User: The target is a sugar-binding protein from Burkholderiaceae, possibly one domain of it: MIGLDGNRETLERDAEGHLLTPTDALNRQTRYSYTRAGILARRTNARGDTLEYSWNRLGRSVTLRNENCREYRFGYDRVGRLVSEADFDGRETWYYRAAGRGLVTNRLYGGVMQAFEYDAMGRLEGRRGRAPQFTDRG

The starting design is a 78-residue minibinder: EPSPREQAEILIAILEVLVIRDEERRRKLRELEQEFDRVIEEARSGDDSSKVERELRQILIQLLDVLVEVIKERERRR

A model of the two together, with the target as the first chain:
């Protein structure tokens, strides 16, 4: 499939004519590539920035690698719940949970501890979006 | 390597934690989870496997787009 203006914006179709790439606003300069098994492996934006995805079925995880060969990683506890991230610069975010329900009660990022409160039904209770953003528990 | 279904499950589990305080992205994630659950039920009911696979891949791409948006926003805020 080729656009009317002659741009080959990496639009591919399966045998039934459906697009194999995501559809954003025009999708003109973002490219996705797939492995032979049909698994999304790479995303390249219009500026040429890339993200490669590495999937680990055994650990049920994904790692992202950017165009500078830096990785974004996720850490898990023994039961497979997310407990940490390490960004492309190695900065860590940690997640803490209450006993019992496993709801995330705190996030530690950049030296700042942010708290999350839940109502009796397990819904996030915050200040309904009206608290000052930079002073709301974190 | 994990299947598209398994990839979607991995991304949903990650995103549920990452977007806790982001109401708009939480709403989008819930919509994608509902679509995911619907597609899995279609697979169980014996629906066309090609159609189910295409729908899963579309959900997967949307989940990855949300993840990328969250990561880019965090990079800008550091």

Where do they meet?

Reply: The binder's first and third helices lie across target strands rich in aromatic residues, including Tyr53, Trp55, Phe74 and Tyr95, with charged residues such as Arg43 and Glu85 among them. All structures and outcomes here are computed, with binding changes reflecting how a structure prediction model rates each interface.

User: What happens with glutamate in place of the binder's Arg21 and asparagine in place of its Leu60?

Reply: Predicted binding is improved. Arg21 only rests against target Phe116, whereas glutamate keeps that contact and adds salt bridges to target Arg107 and Arg127. Position 60 makes no lasting contact either way, so charge pairing is the likelier cause. Both substitutions carry forward.

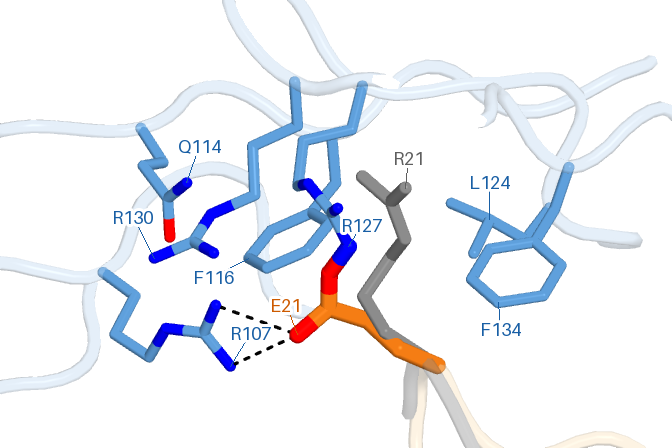
Glutamate (orange) in place of Arg21 (gray), with target residues (blue) including Arg107, Phe116 and Arg127. Dashes in these pictures mark polar contacts in a single prediction; the text counts only contacts that most of the models share.

User: And arginine in place of Gln34, with glutamate in place of both Ile61 and Asp65?

Reply: Predicted binding is essentially unchanged. Glu61 gains a hydrogen bond to target Tyr34, Glu65 repeats aspartate's bonds to target Tyr32 and Arg43, and position 34 stays off the interface. None is kept.

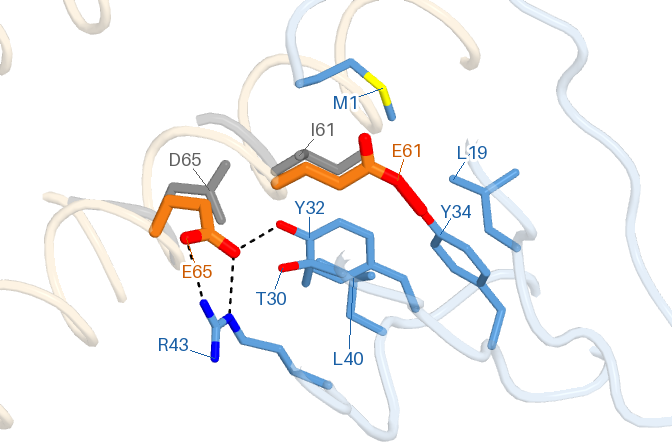
Glutamate in place of Ile61 and Asp65, near target Tyr32, Tyr34 and Arg43.

User: Tyrosine in place of Glu23, valine in place of Arg57 and glutamine in place of Glu75?

Reply: The modelled interface holds about level, so these are dropped. Gln75 removes a negative charge beside target Asp87 and Asp89 and hydrogen-bonds to the latter. Val57 trades a hydrogen bond to target His18 for packing on Leu19 and Tyr34, perhaps offsetting that. Position 23 makes no stable contact.

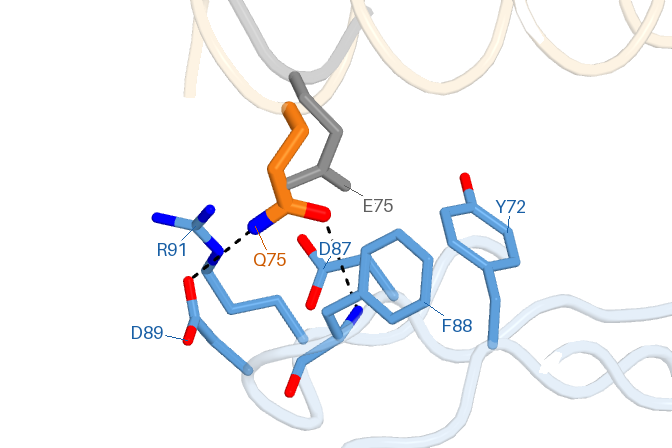
Glutamine in place of Glu75, near target Asp87, Phe88 and Asp89.

User: Tyrosine in place of Glu9, tryptophan in place of Ile14 and phenylalanine in place of Arg78?

Reply: The modelled interface deteriorates sharply. Salt bridges to target Arg60 and Asp87 disappear. Trp14 reaches beyond isoleucine's partners, target Phe74 and Tyr76, but the binder shifts, suggesting the ring is too bulky.

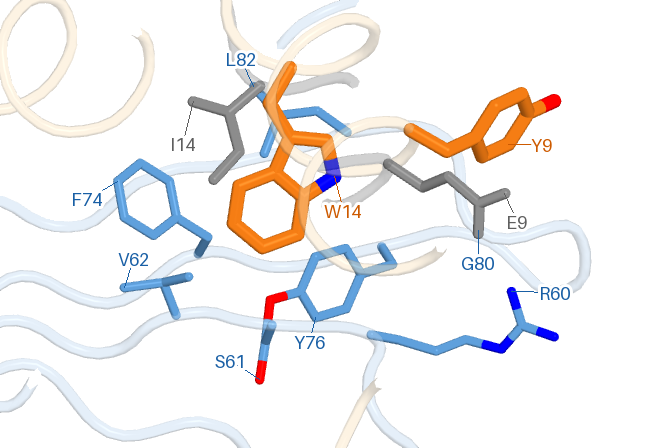
Tryptophan in place of Ile14 and tyrosine in place of Glu9, near target Arg60, Phe74 and Tyr76.

User: Leucine in place of Ser3, phenylalanine in place of Leu11 and aspartate in place of Glu23?

Reply: Predicted binding stays about the same. Position 11 switches from target Trp55 to Tyr53, one aromatic partner for another, while the other two contribute little contact. The first mutant remains the best design so far.

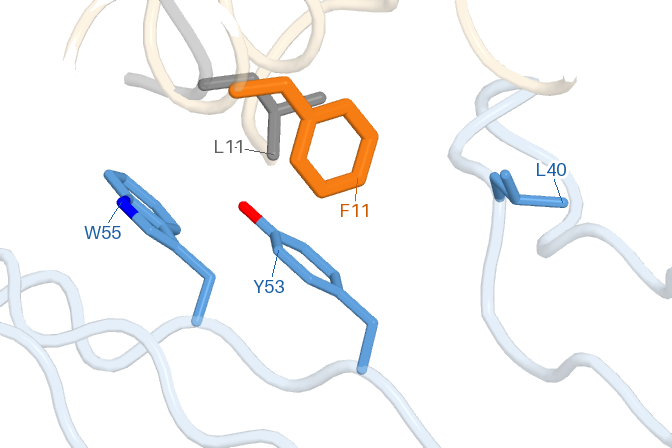
Phenylalanine in place of Leu11, near target Tyr53 and Trp55.

User: Glutamine in place of Ile10, methionine in place of Leu11 and isoleucine in place of Val17?

Reply: The modelled interface improves, and all three carry forward. Gln10 retains packing on target Trp55 and Val62 and adds a hydrogen bond to Tyr53, plus a backbone-mediated one with Tyr76. Met11 moves onto that same tyrosine 53, and Ile17 keeps valine's partners. Binder Gln7 also now bonds to the backbone of target Leu40. These polar contacts plausibly help, though no substitution is tested alone.

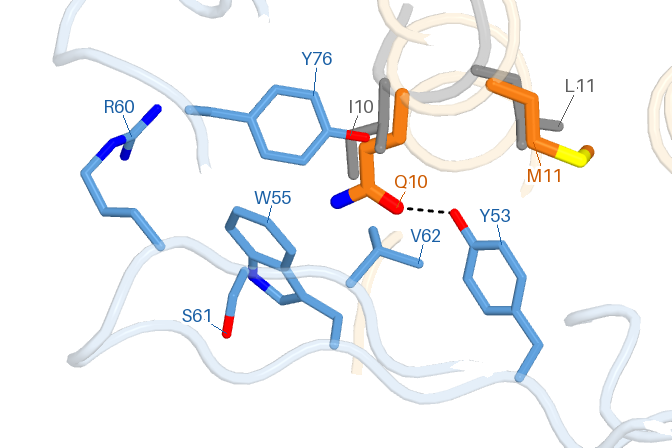
Glutamine in place of Ile10 and methionine in place of Leu11, near target Tyr53, Trp55 and Tyr76.

User: Phenylalanine in place of Ile17 and alanine in place of Ile71?

Reply: This mutant is less likely to bind, by the model. Phe17 loses target Leu82, and little Ala71 touches target Phe88 instead of Tyr72 and Phe74. The binder shifts, and its Glu21 loses the bridge to target Arg107.

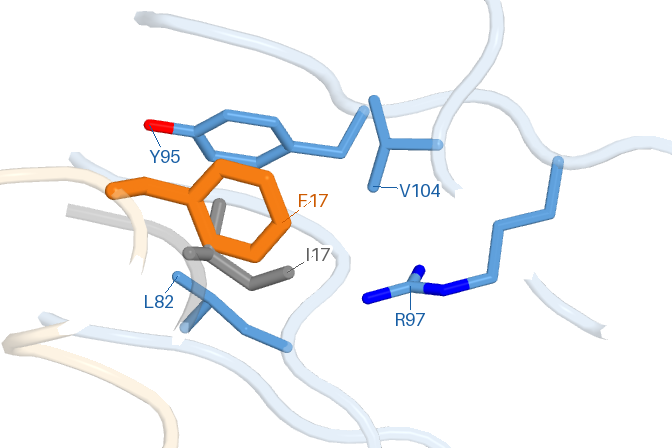
Phenylalanine in place of Ile17, near target Leu82, Tyr95 and Val104.

User: Phenylalanine in place of Ile17 again, with glutamate in place of Val68 and tryptophan in place of Arg78?

Reply: Predicted binding is greatly reduced. Phe17 keeps isoleucine's partners this time and Glu68 pairs with target Arg43, but Trp78 forfeits a salt bridge to target Asp89. That loss may matter, though the contacts hardly explain so large a drop.

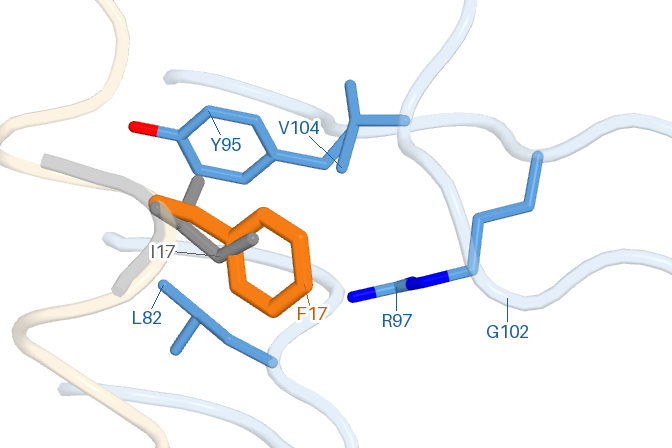
Phenylalanine in place of Ile17, near target Leu82, Tyr95, Arg97 and Val104.

User: Lysine in place of Leu18, tyrosine in place of Asn60 and threonine in place of Glu75?

Reply: The modelled interface deteriorates badly. The binder sits differently, with Lys18 pairing with target Glu85 rather than packing on Phe74, Tyr60 meeting target Trp55, and Thr75 losing target Phe88. A charge beside a greasy patch may be disruptive, but the rearrangement obscures the cause.

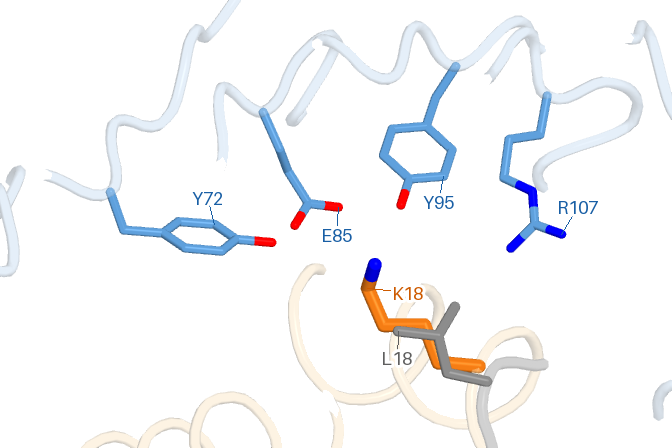
Lysine in place of Leu18, with the old binder laid onto the new pose, near target Glu85 and Tyr95.

User: Valine in place of both Ser3 and Gln7, and phenylalanine in place of Arg57?

Reply: By the model, this one is far less likely to bind. Val7 cannot make glutamine's hydrogen bond to the backbone of target Leu40, and binder Gln10 loses its bond to target Tyr53. Positions 3 and 57 keep their packing, which points toward position 7.

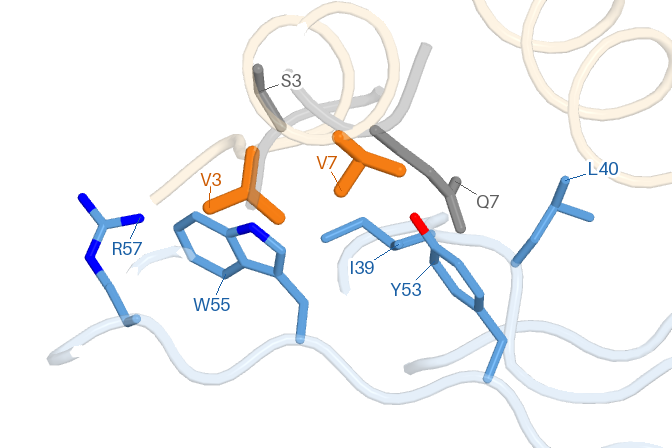
Valine in place of Gln7 and Ser3, near target Ile39, Leu40 and Trp55.

User: Tryptophan in place of Gln7, and leucine in place of both Gln10 and Glu53?

Reply: Predicted binding is reduced. Trp7 and Leu10 both lie against target Trp55, but the glutamines' hydrogen bonds are gone, and nonpolar packing apparently cannot replace them. Position 53 hardly meets the target.

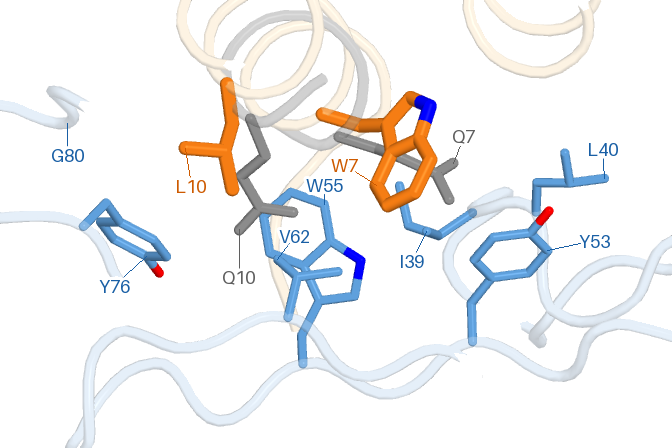
Tryptophan in place of Gln7 and leucine in place of Gln10, near target Leu40, Tyr53 and Trp55.

User: Leucine in place of Pro2, valine in place of Ile17 and alanine in place of Leu18?

Reply: This mutant is more likely to bind, by the model, and becomes the best design so far. Leu2 adds target Ile39 to proline's contact with Trp55, and Val17 keeps isoleucine's partners. Ala18 gives up target Phe74, yet binder Ile14 and Ile20 gain packing and binder Glu6 pairs with target Arg57. Smaller side chains may let the helix settle better.

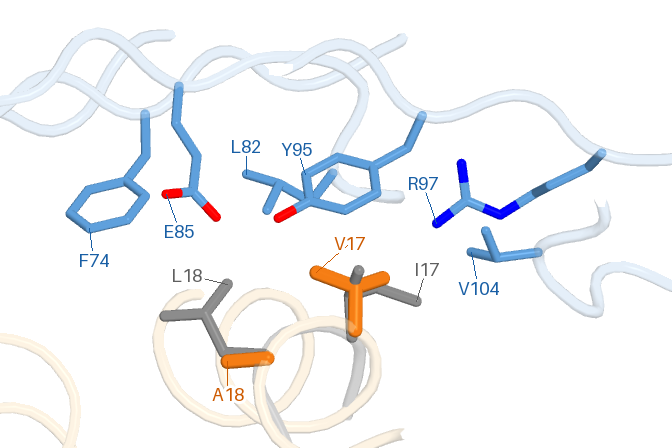
Valine in place of Ile17 and alanine in place of Leu18, near target Phe74, Leu82 and Tyr95.

User: Alanine in place of Gln7, tyrosine in place of Val17 and methionine in place of Ile61?

Reply: Predicted binding falls steeply, and the binder shifts. Ala7 loses the bond to target Leu40, Tyr17 leaves target Leu82, and Met61 leaves target Tyr34. Any of these could contribute.

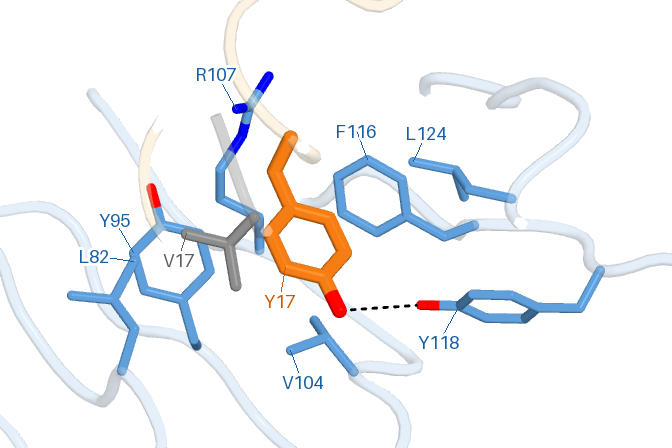
Tyrosine in place of Val17, near target Leu82, Tyr95, Val104 and Arg107.

User: Tryptophan in place of Gln10, glutamate in place of Val17 and methionine in place of Ile61?

Reply: The modelled interface deteriorates markedly. Trp10 keeps the packing but loses the hydrogen bond to target Tyr53, and Met61 again leaves target Tyr34. Glu17 pairs with target Arg97, but places a charge against target Leu82 and Val104, which is probably costly.

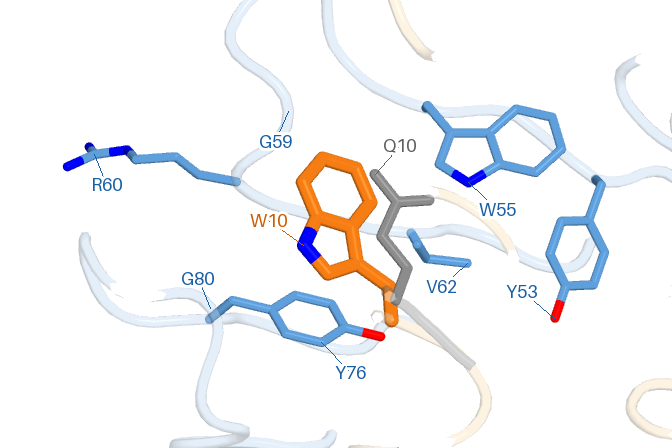
Tryptophan in place of Gln10, near target Tyr53, Trp55 and Tyr76.

User: Proline in place of Glu6, glutamine in place of Val68 and lysine in place of Glu75?

Reply: Predicted binding is much reduced, and the model cannot place the binder reliably, so new contacts are unknown. The original residues meet target Arg57, Arg43 and Phe88, respectively. Proline removes the charge that pairs with the first and may distort the helix.

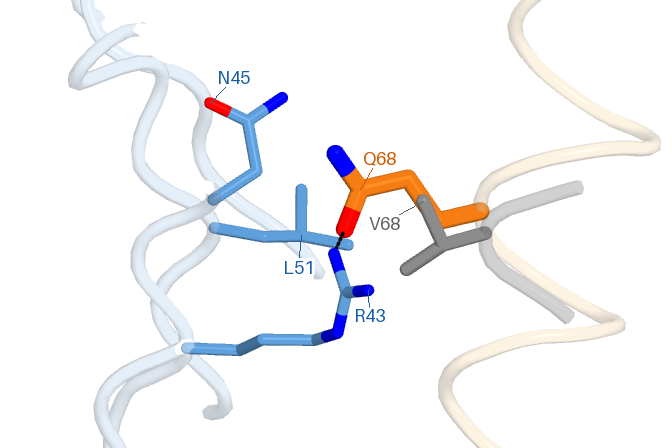
Glutamine in place of Val68, near target Arg43, Asn45 and Leu51.

User: Arginine in place of Ile20, serine in place of Gln58 and alanine in place of Leu64?

Reply: The mutant is much less likely to bind, by the model. Arg20 loses target Leu124 and brings positive charge near target Arg107. Ala64 only grazes the surface where leucine packs against target Leu40 and Arg43. Position 58 stays clear, so repulsion and lost packing are the likely causes.

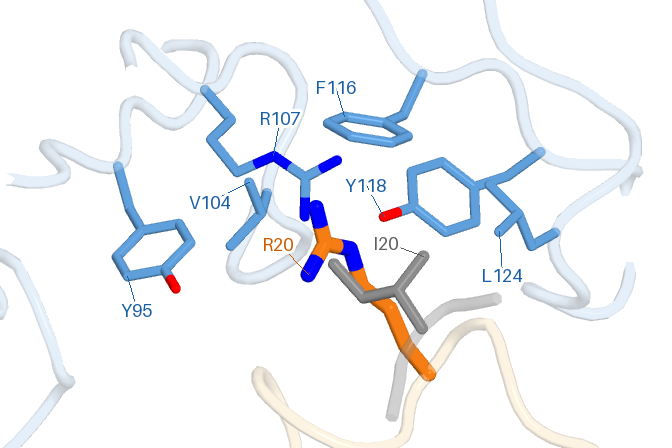
Arginine in place of Ile20, near target Val104, Arg107, Phe116 and Leu124.

User: Which design comes out best overall?

Reply: The twelfth mutant, with a confidently modelled interface and predicted binding far better than the start. It carries Leu2, Gln10, Met11, Ala18, Glu21 and Asn60: ELSPREQAEQMIAILEVAVIEDEERRRKLRELEQEFDRVIEEARSGDDSSKVERELRQINIQLLDVLVEVIKERERRR

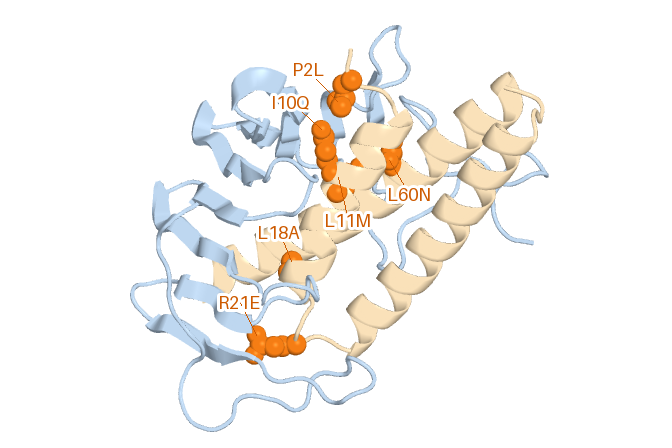
The final complex, with the target pale blue, the binder pale orange and side chains that differ from the start as orange spheres.

User: So what does this target want from a binder?

Reply: The predictions favor glutamines at binder positions 7 and 10, hydrogen-bonding to the target's Leu40 backbone and Tyr53. They favor aliphatic side chains at 2, 14, 17 and 20, covering the target from Ile39 and Trp55 through Phe74 and Leu82 to Phe116, with alanine sufficient at 18. On the third helix, Ile61, Leu64 and Ile71 supply packing. Charges should complement the target: acids at 21 and 65 for its Arg107 and Arg43, and arginines at 74 and 78 for its Glu85, Asp87 and Asp89.

The predictions disfavor replacing either glutamine with a nonpolar residue, aromatic rings at 14, 17 or 78, charges at 17, 18 or 20, alanine at 64 or 71, and proline at 6. Since the substitutions come in groups, each of these preferences is an inference.